A nanobody against a bacterial Aha1 domain protein

The starting design is a nanobody directed at a bacterial Activator of Hsp90 ATPase homologue 1/2-like C-terminal domain-containing protein. All structures and outcomes here are model predictions, not experimental findings. Residues are numbered sequentially along each chain.

Target: MDISKTYDLPFAASVVFAAWVSPRSVISPATRIEVDPRPGGKMRVFVDHPGGTDSTNGNFLEFVTNERLRYTWEWNNDGEETEITVDFGKTDIGTRIILTHIGFQKDTSRDMHDAGWDSYVAGLTELLQSSED

Starting design: EVQLVESGGGLVQPGGSLRLSCAASGSIDNNGAMAWYRQAPGKGRELVAGILSGGRTIYADSVKGRFTISRDNAKNTLYLQMNSLRPEDTAVYYCAFAWGEFVSDTSFVYWGQGTLVTVSS

Here is the predicted structure of the unmutated complex.
């Protein structure tokens, strides 16, 4: 059960990569990001709400600046640890992201994450467009 | 505090249709994810369909093409249109709400009491 997605963004690979690993790139529904942007560093997303906090746990397994990330991903310590790989390729107009996400135990969990990636990339695009002003 | 109240369950013949409703009250916003889960006798609770904060919908493979989830934000009401019902759709159906777009069963923090759907000849 795998996710495989390709996105084309009109921003330089260095810009997209930096935003992907920045704790300042807070994209809805996230409310806080904690990131140690290095091999072995932690990557955590937080969603604070009136009912409490949902969060991810994860560590970078591969961190190649401006080119490639590979990291673990698990919501709420629920036992479904998954693995994300993101390749940042240069194109004539910006960056091609090739994203894979593996290790899902349930088809519905995969499908929820699949939808979540589209929302994340849309939000990242908006954030980067605002930064150019 | 959020309260969720399901309605619209009942007895239906195979091939029939039902429309479930879930009225939400309390402080929710349009950025929350809502979903329908079901639990058949002797089985675990499973996700049937979800509508995420961006409006994207997801469906379990067993219901794709037969069920449609929708949300009326003005009425704070979630719907499940169930067509071409089968005996294996027999279950208690639960409405659930999560803050933000969540991809784990544990992200849903508010649940209704459920409505029974029975599909039988």
């Amino acid at each position: 059960m795998d996710i495989s997605k390709t996105y084309d963004l009109p921003f330089a690979a260095s810009v997209v990569f930096a935003a992907w690993v920045s704790p300042r790139s807070v994209i809805s529904p996230a409310t806080r990001i904690e990131v140690d942007p290095r091999p072995g560093g932690k990557m955590r997303v937080f969603v604070d709400h009136p009912g409490g906090t949902d969060s991810t746990n994860g560590n970078f397994l591969e961190f190649v600046t401006n080119e490639r990330l590979r990291y673990t991903w698990e919501w709420n310590n629920d036992g479904e640890e998954t693995e994300i790989t993101v390749d940042f390729g240069k194109t004539d107009i910006g960056t091609r992201i090739i994203l894979t996400h593996i290790g899902f135990q349930k088809d519905t969990s995969r499908d929820m994450h699949d939808a979540g990636w589209d929302s994340y990339v849309a939000g990242l695009t908006e954030l980067l467009q605002s930064s150019e002003d | 505090e959020v309260q969720l109240v399901e309605s619209g369950g009942g007895l239906v013949q195979p091939g029939g249709s039902l429309r479930l409703s879930c009225a939400a009250s309390g402080s929710i916003d349009n950025n929350g994810a809502m979903a329908w889960y079901r639990q058949a006798p002797g089985k675990g609770r499973e996700l049937v369909a979800g509508i995420l904060s961006g409006g994207r919908t997801i469906y379990a493979d067993s219901v794709k093409g037969r069920f449609t989830i929708s949300r009326d934000n003005a009425k704070n009401t979630l719907y499940l249109q169930m067509n071409s019902l089968r005996p294996e759709d027999t279950a208690v159906y639960y409405c659930a709400f999560a803050w933000g777009e969540f991809v784990s069963d544990t992200s849903f923090v508010y649940w209704g009491q459920g409505t029974l759907v029975t599909v039988s000849s």

The binder's CDR3 lies against target P29, H49, P50 and W75, with polar links to target N76, D78 and K106. CDR2 and the framework cover the target's helical stretch from T108 to D118. Each mutant is built on the working design, the best so far.

Mutant 1. F102Y adds a hydroxyl to a CDR3 ring that grazes target M112. Predicted affinity rises, and the mutation is kept. The tyrosine packs against M112, suggesting a better-seated ring.

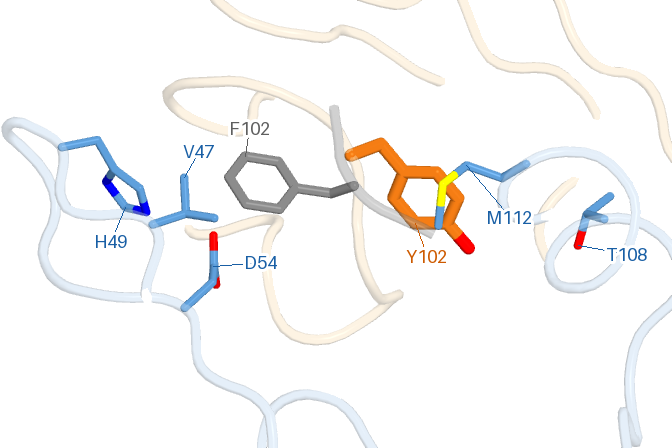
F102Y near target V47, H49 and M112, with the old side chain gray, the new orange and target residues blue. Throughout, dashed lines are the polar contacts of just the one model drawn; the text counts only contacts that most of the models share.

Mutant 2. D105Y/S107N replaces CDR3 residues that form a salt bridge with target K106 and a hydrogen bond with target D54. The pair is predicted to be strongly deleterious. No reliable pose emerges; losing the charge pair may contribute, but neither mutation is isolated.

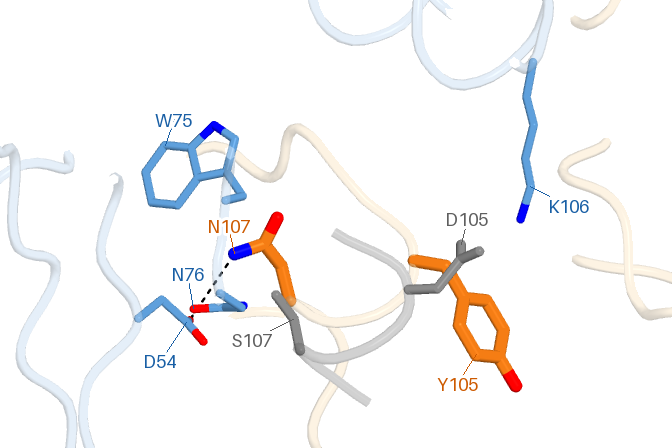
D105Y/S107N with target D54, W75, N76 and K106.

Mutant 3. Y102L/S104T changes the ring on target M112 and the CDR3 serine hydrogen-bonded to target D78. Predicted affinity falls sharply. The binder's placement becomes uncertain. Leucine may substitute poorly for a broad ring, though the two effects cannot be separated here.

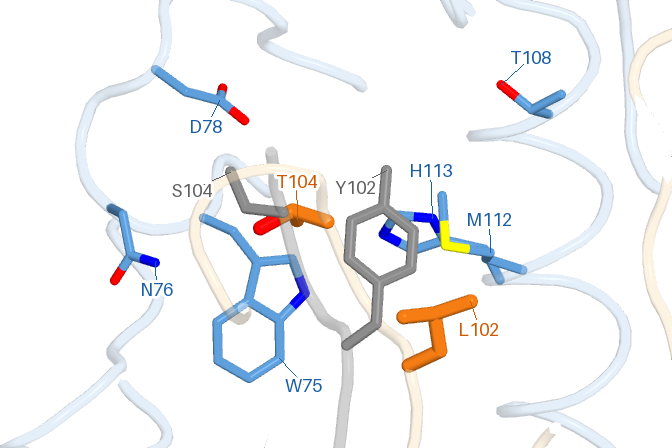
Y102L/S104T with target W75, D78 and M112.

Mutant 4. R56M/Y59K/Y102L/T106R spans two loops. In CDR2, R56 rests on target A115 and Y59 brushes target T108 and D111; in CDR3, Y102 meets target M112 and T106 hydrogen-bonds to target N76. The set is predicted to be highly deleterious. Without a dependable pose, no single cause can be assigned.

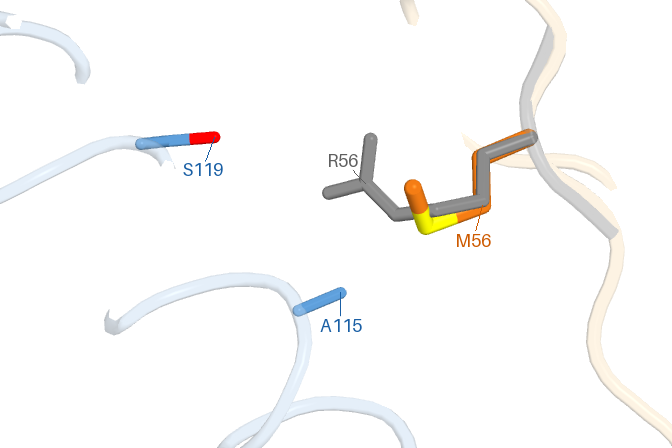
R56M laid onto the earlier design's pose, beside target A115 and S119.

Mutant 5. S104Y alone replaces the serine bonded to target D78. Predicted affinity falls steeply. The complex has no settled geometry, plausibly because tyrosine is too bulky for this site.

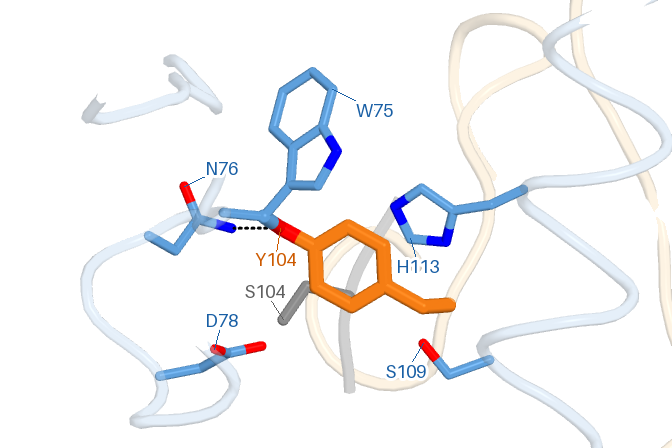
S104Y with target W75, D78 and H113.

Mutant 6. Y102L/D105E removes the ring on target M112 and lengthens the acid paired with target K106. This is predicted to be deleterious. The pose is unresolved although the charge is preserved, so the ring, the acid's length or both probably matter.

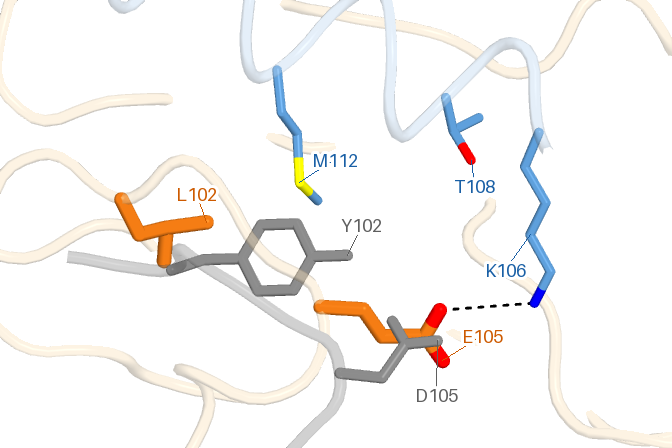
Y102L/D105E with target K106, T108 and M112.

Mutant 7. N30S alters a CDR1 residue with no lasting target contact. It is predicted to be neutral and is not adopted. Serine also finds no steady partner, which likely explains the indifference.

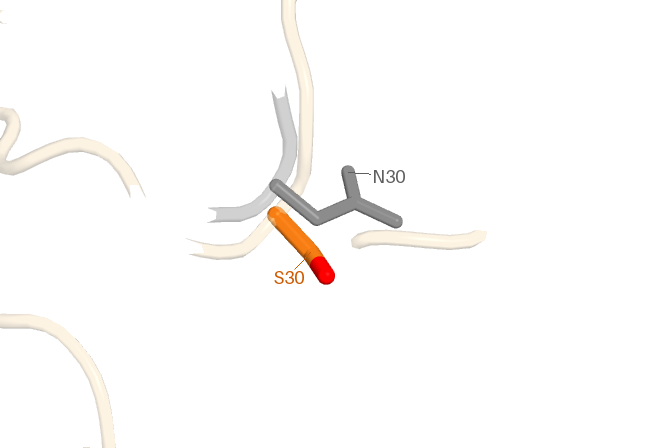
N30S, with no target residue near enough to draw.

Mutant 8. W99Y/E101F/V103M/S107T reworks CDR3. W99 lies on target H49, P50 and G51, E101 on target P29, and V103 on target D54 and W75, while S107 hydrogen-bonds to that aspartate. Predicted affinity rises, and all four join Y102 in the working design. Y99 retains target H49 and P50, F101 spans target P29 and W75, M103 meets that tryptophan, and T107 packs against target D54. Binder R56 gains a salt bridge to target D114 but nears the target's like-charged K5, and binder D61 loses a backbone hydrogen bond to target D107. Phenylalanine plausibly suits its nonpolar neighbours better than glutamate, but credit belongs to the set.

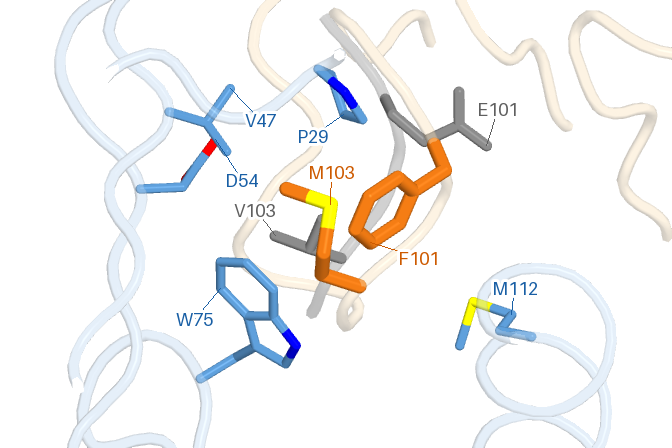
E101F/V103M with target P29, V47, W75 and M112.

Mutant 9. S104D/Y110H changes the serine against target W75 and D78, and a CDR3 tyrosine skimming target P50 and G51. A large fall in predicted affinity follows. No trustworthy pose remains; repulsion between the new aspartate and target D78 is one possible cause.

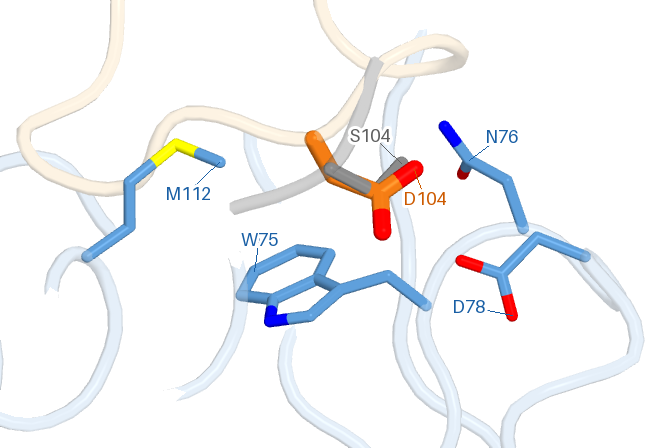
S104D with target W75, N76 and D78.

Mutant 10. T57A/S104T alters a CDR2 residue without steady contacts and, again, the serine bonded to target D78. The pair is predicted to be beneficial and is carried forward. T104 gives up that bond and nestles against target W75 and H113. Binder F101 reaches target G116 and Y120, L52 gains target A115, and M103 leaves target W75. Threonine's extra methyl may improve the fit, which would implicate Y102L in mutant 3, although the background differs and T57A may contribute.

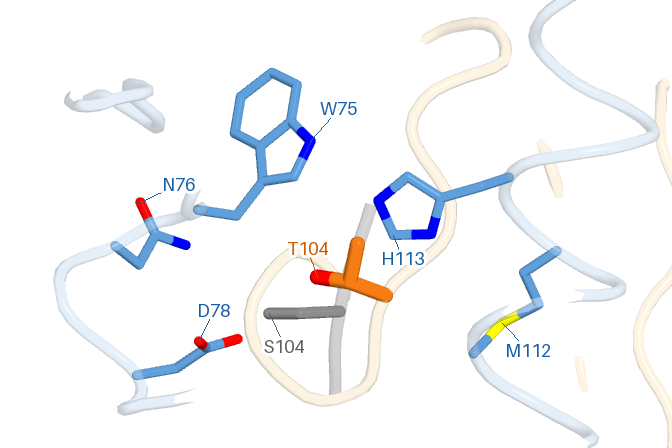
S104T with target W75, D78 and H113.

Mutant 11. Y59L/G100A changes two light contacts, the tyrosine's with target T108 and D111 and the CDR3 glycine's with target P29. Predicted affinity falls markedly. L59 grazes target T108 and A100 grazes target P29 and V47, while binder Y102 loses its packing against target P29, V45 and V47. The added methyl may reshape the loop and displace that ring, though Y59L is not excluded.

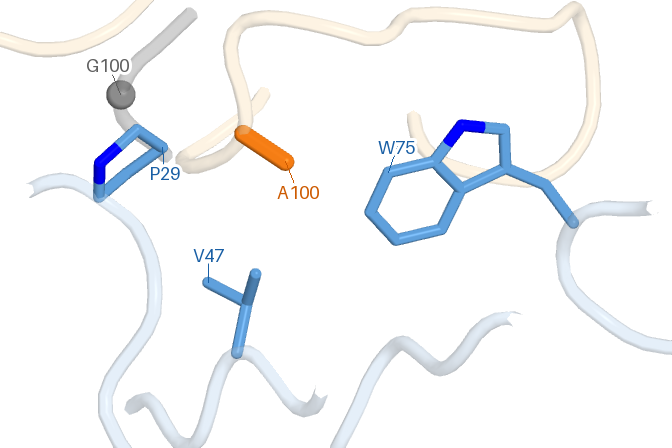
G100A near target P29, V47 and W75, with the old binder laid onto the new pose.

Mutant 12. R56E/M103L reverses the charge paired with target D118 and replaces the methionine on target M112. The combination is predicted to be severely deleterious. L103 keeps its contact, but E56 now faces a fellow acid, and binder Y102 slips off target P29 and V47. Repulsion is the likeliest explanation, though it is not tested alone.

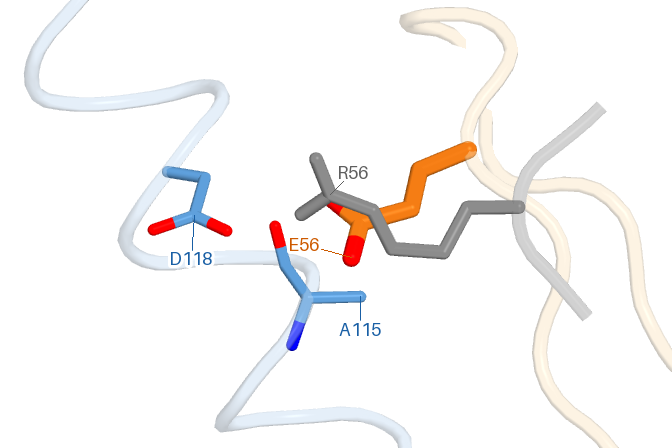
R56E with target A115 and D118.

Mutant 13. In Y59S/F101W/M103K/T107V, the outgoing Y59 brushes target T108 and D111, F101 fits against target P29, G116, S119 and Y120, M103 covers target M112, and T107 meets target D54 and W75. Predicted affinity falls a long way. The pose is indeterminate; an oversized ring or a charge on a nonpolar surface could be responsible.

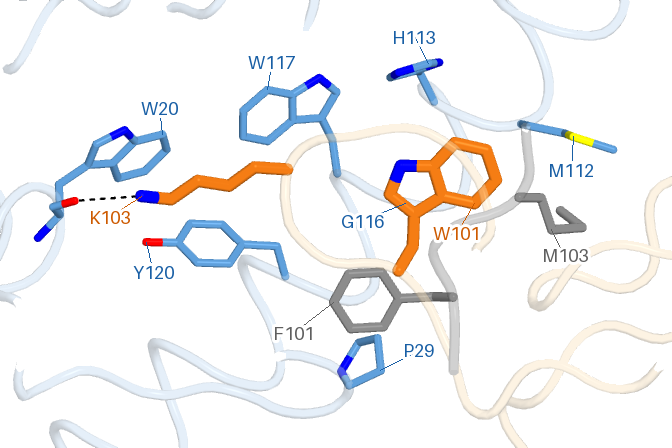
F101W/M103K with target P29, M112, G116 and Y120.

Mutant 14. M103G/T104S trims side chains lying on target M112, W75 and H113. Predicted affinity falls. S104 regains target D78, and backbone hydrogen bonds link G103 to target S109 and Y102 to target W75 and H113. Binder F101, however, trades target P29, S119 and Y120 for M112. The new bonds apparently do not repay the lost packing.

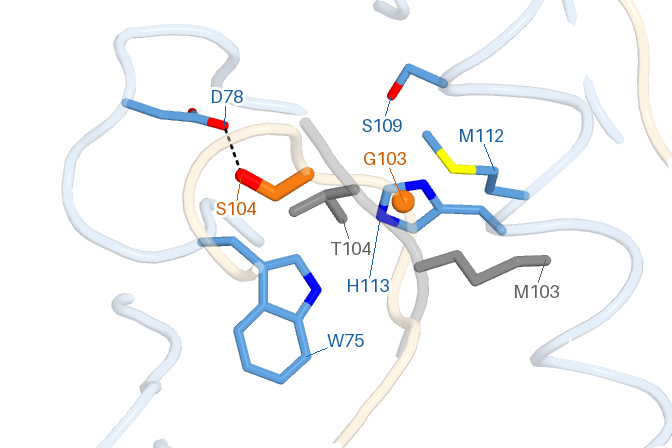
M103G/T104S with target W75, D78, S109, M112 and H113.

Mutant 15. N30S/G54N changes CDR1 and CDR2 residues that lack persistent contacts. The pair is predicted to be beneficial and is kept. S30 remains unengaged, and N54 just reaches target S119. The earlier neutrality of N30S points to G54N, but so faint a contact hardly explains the gain.

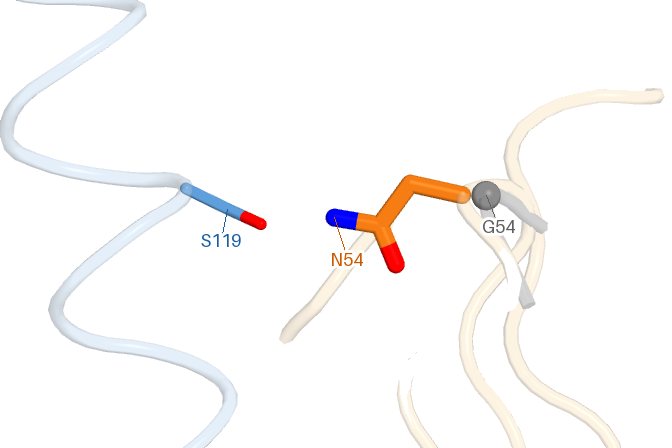
G54N with target S119.

The best design is mutant 15, carrying N30S/G54N/T57A/W99Y/E101F/F102Y/V103M/S104T/S107T. Its interface is confidently modelled, and its predicted affinity is far above that of the start.

Final design: EVQLVESGGGLVQPGGSLRLSCAASGSIDSNGAMAWYRQAPGKGRELVAGILSNGRAIYADSVKGRFTISRDNAKNTLYLQMNSLRPEDTAVYYCAFAYGFYMTDTTFVYWGQGTLVTVSS

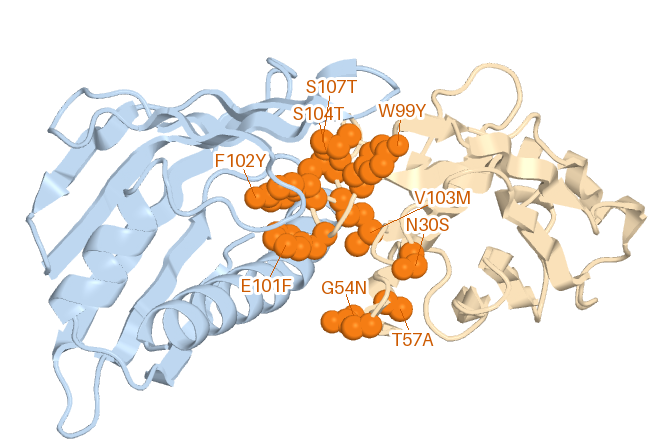
The final complex, target pale blue and binder pale orange, with mutated side chains as orange spheres.

Against this target, the predictions favor a closely packed CDR3 flanked by complementary charges. Binder F101 lies between target P29 and the G116–Y120 stretch, while Y102 covers target P29, V45, V47 and W75. Position 104 suits a small, uncharged residue, preferably threonine. In support, Y99 meets target H49, M103 target M112, and T107 target D54 and W75, with binder L47, L52 and I58 along the helix. The favored charges are arginine at 56, facing target D114 and D118, and aspartate at 105, facing target K106.

The predictions most directly disfavor bulk at binder position 104. On the evidence of combined mutations, they also argue against acids at 56 or 104, leucine at 102, replacing G100 or D105, and exchanging nonpolar packing for extra hydrogen bonds.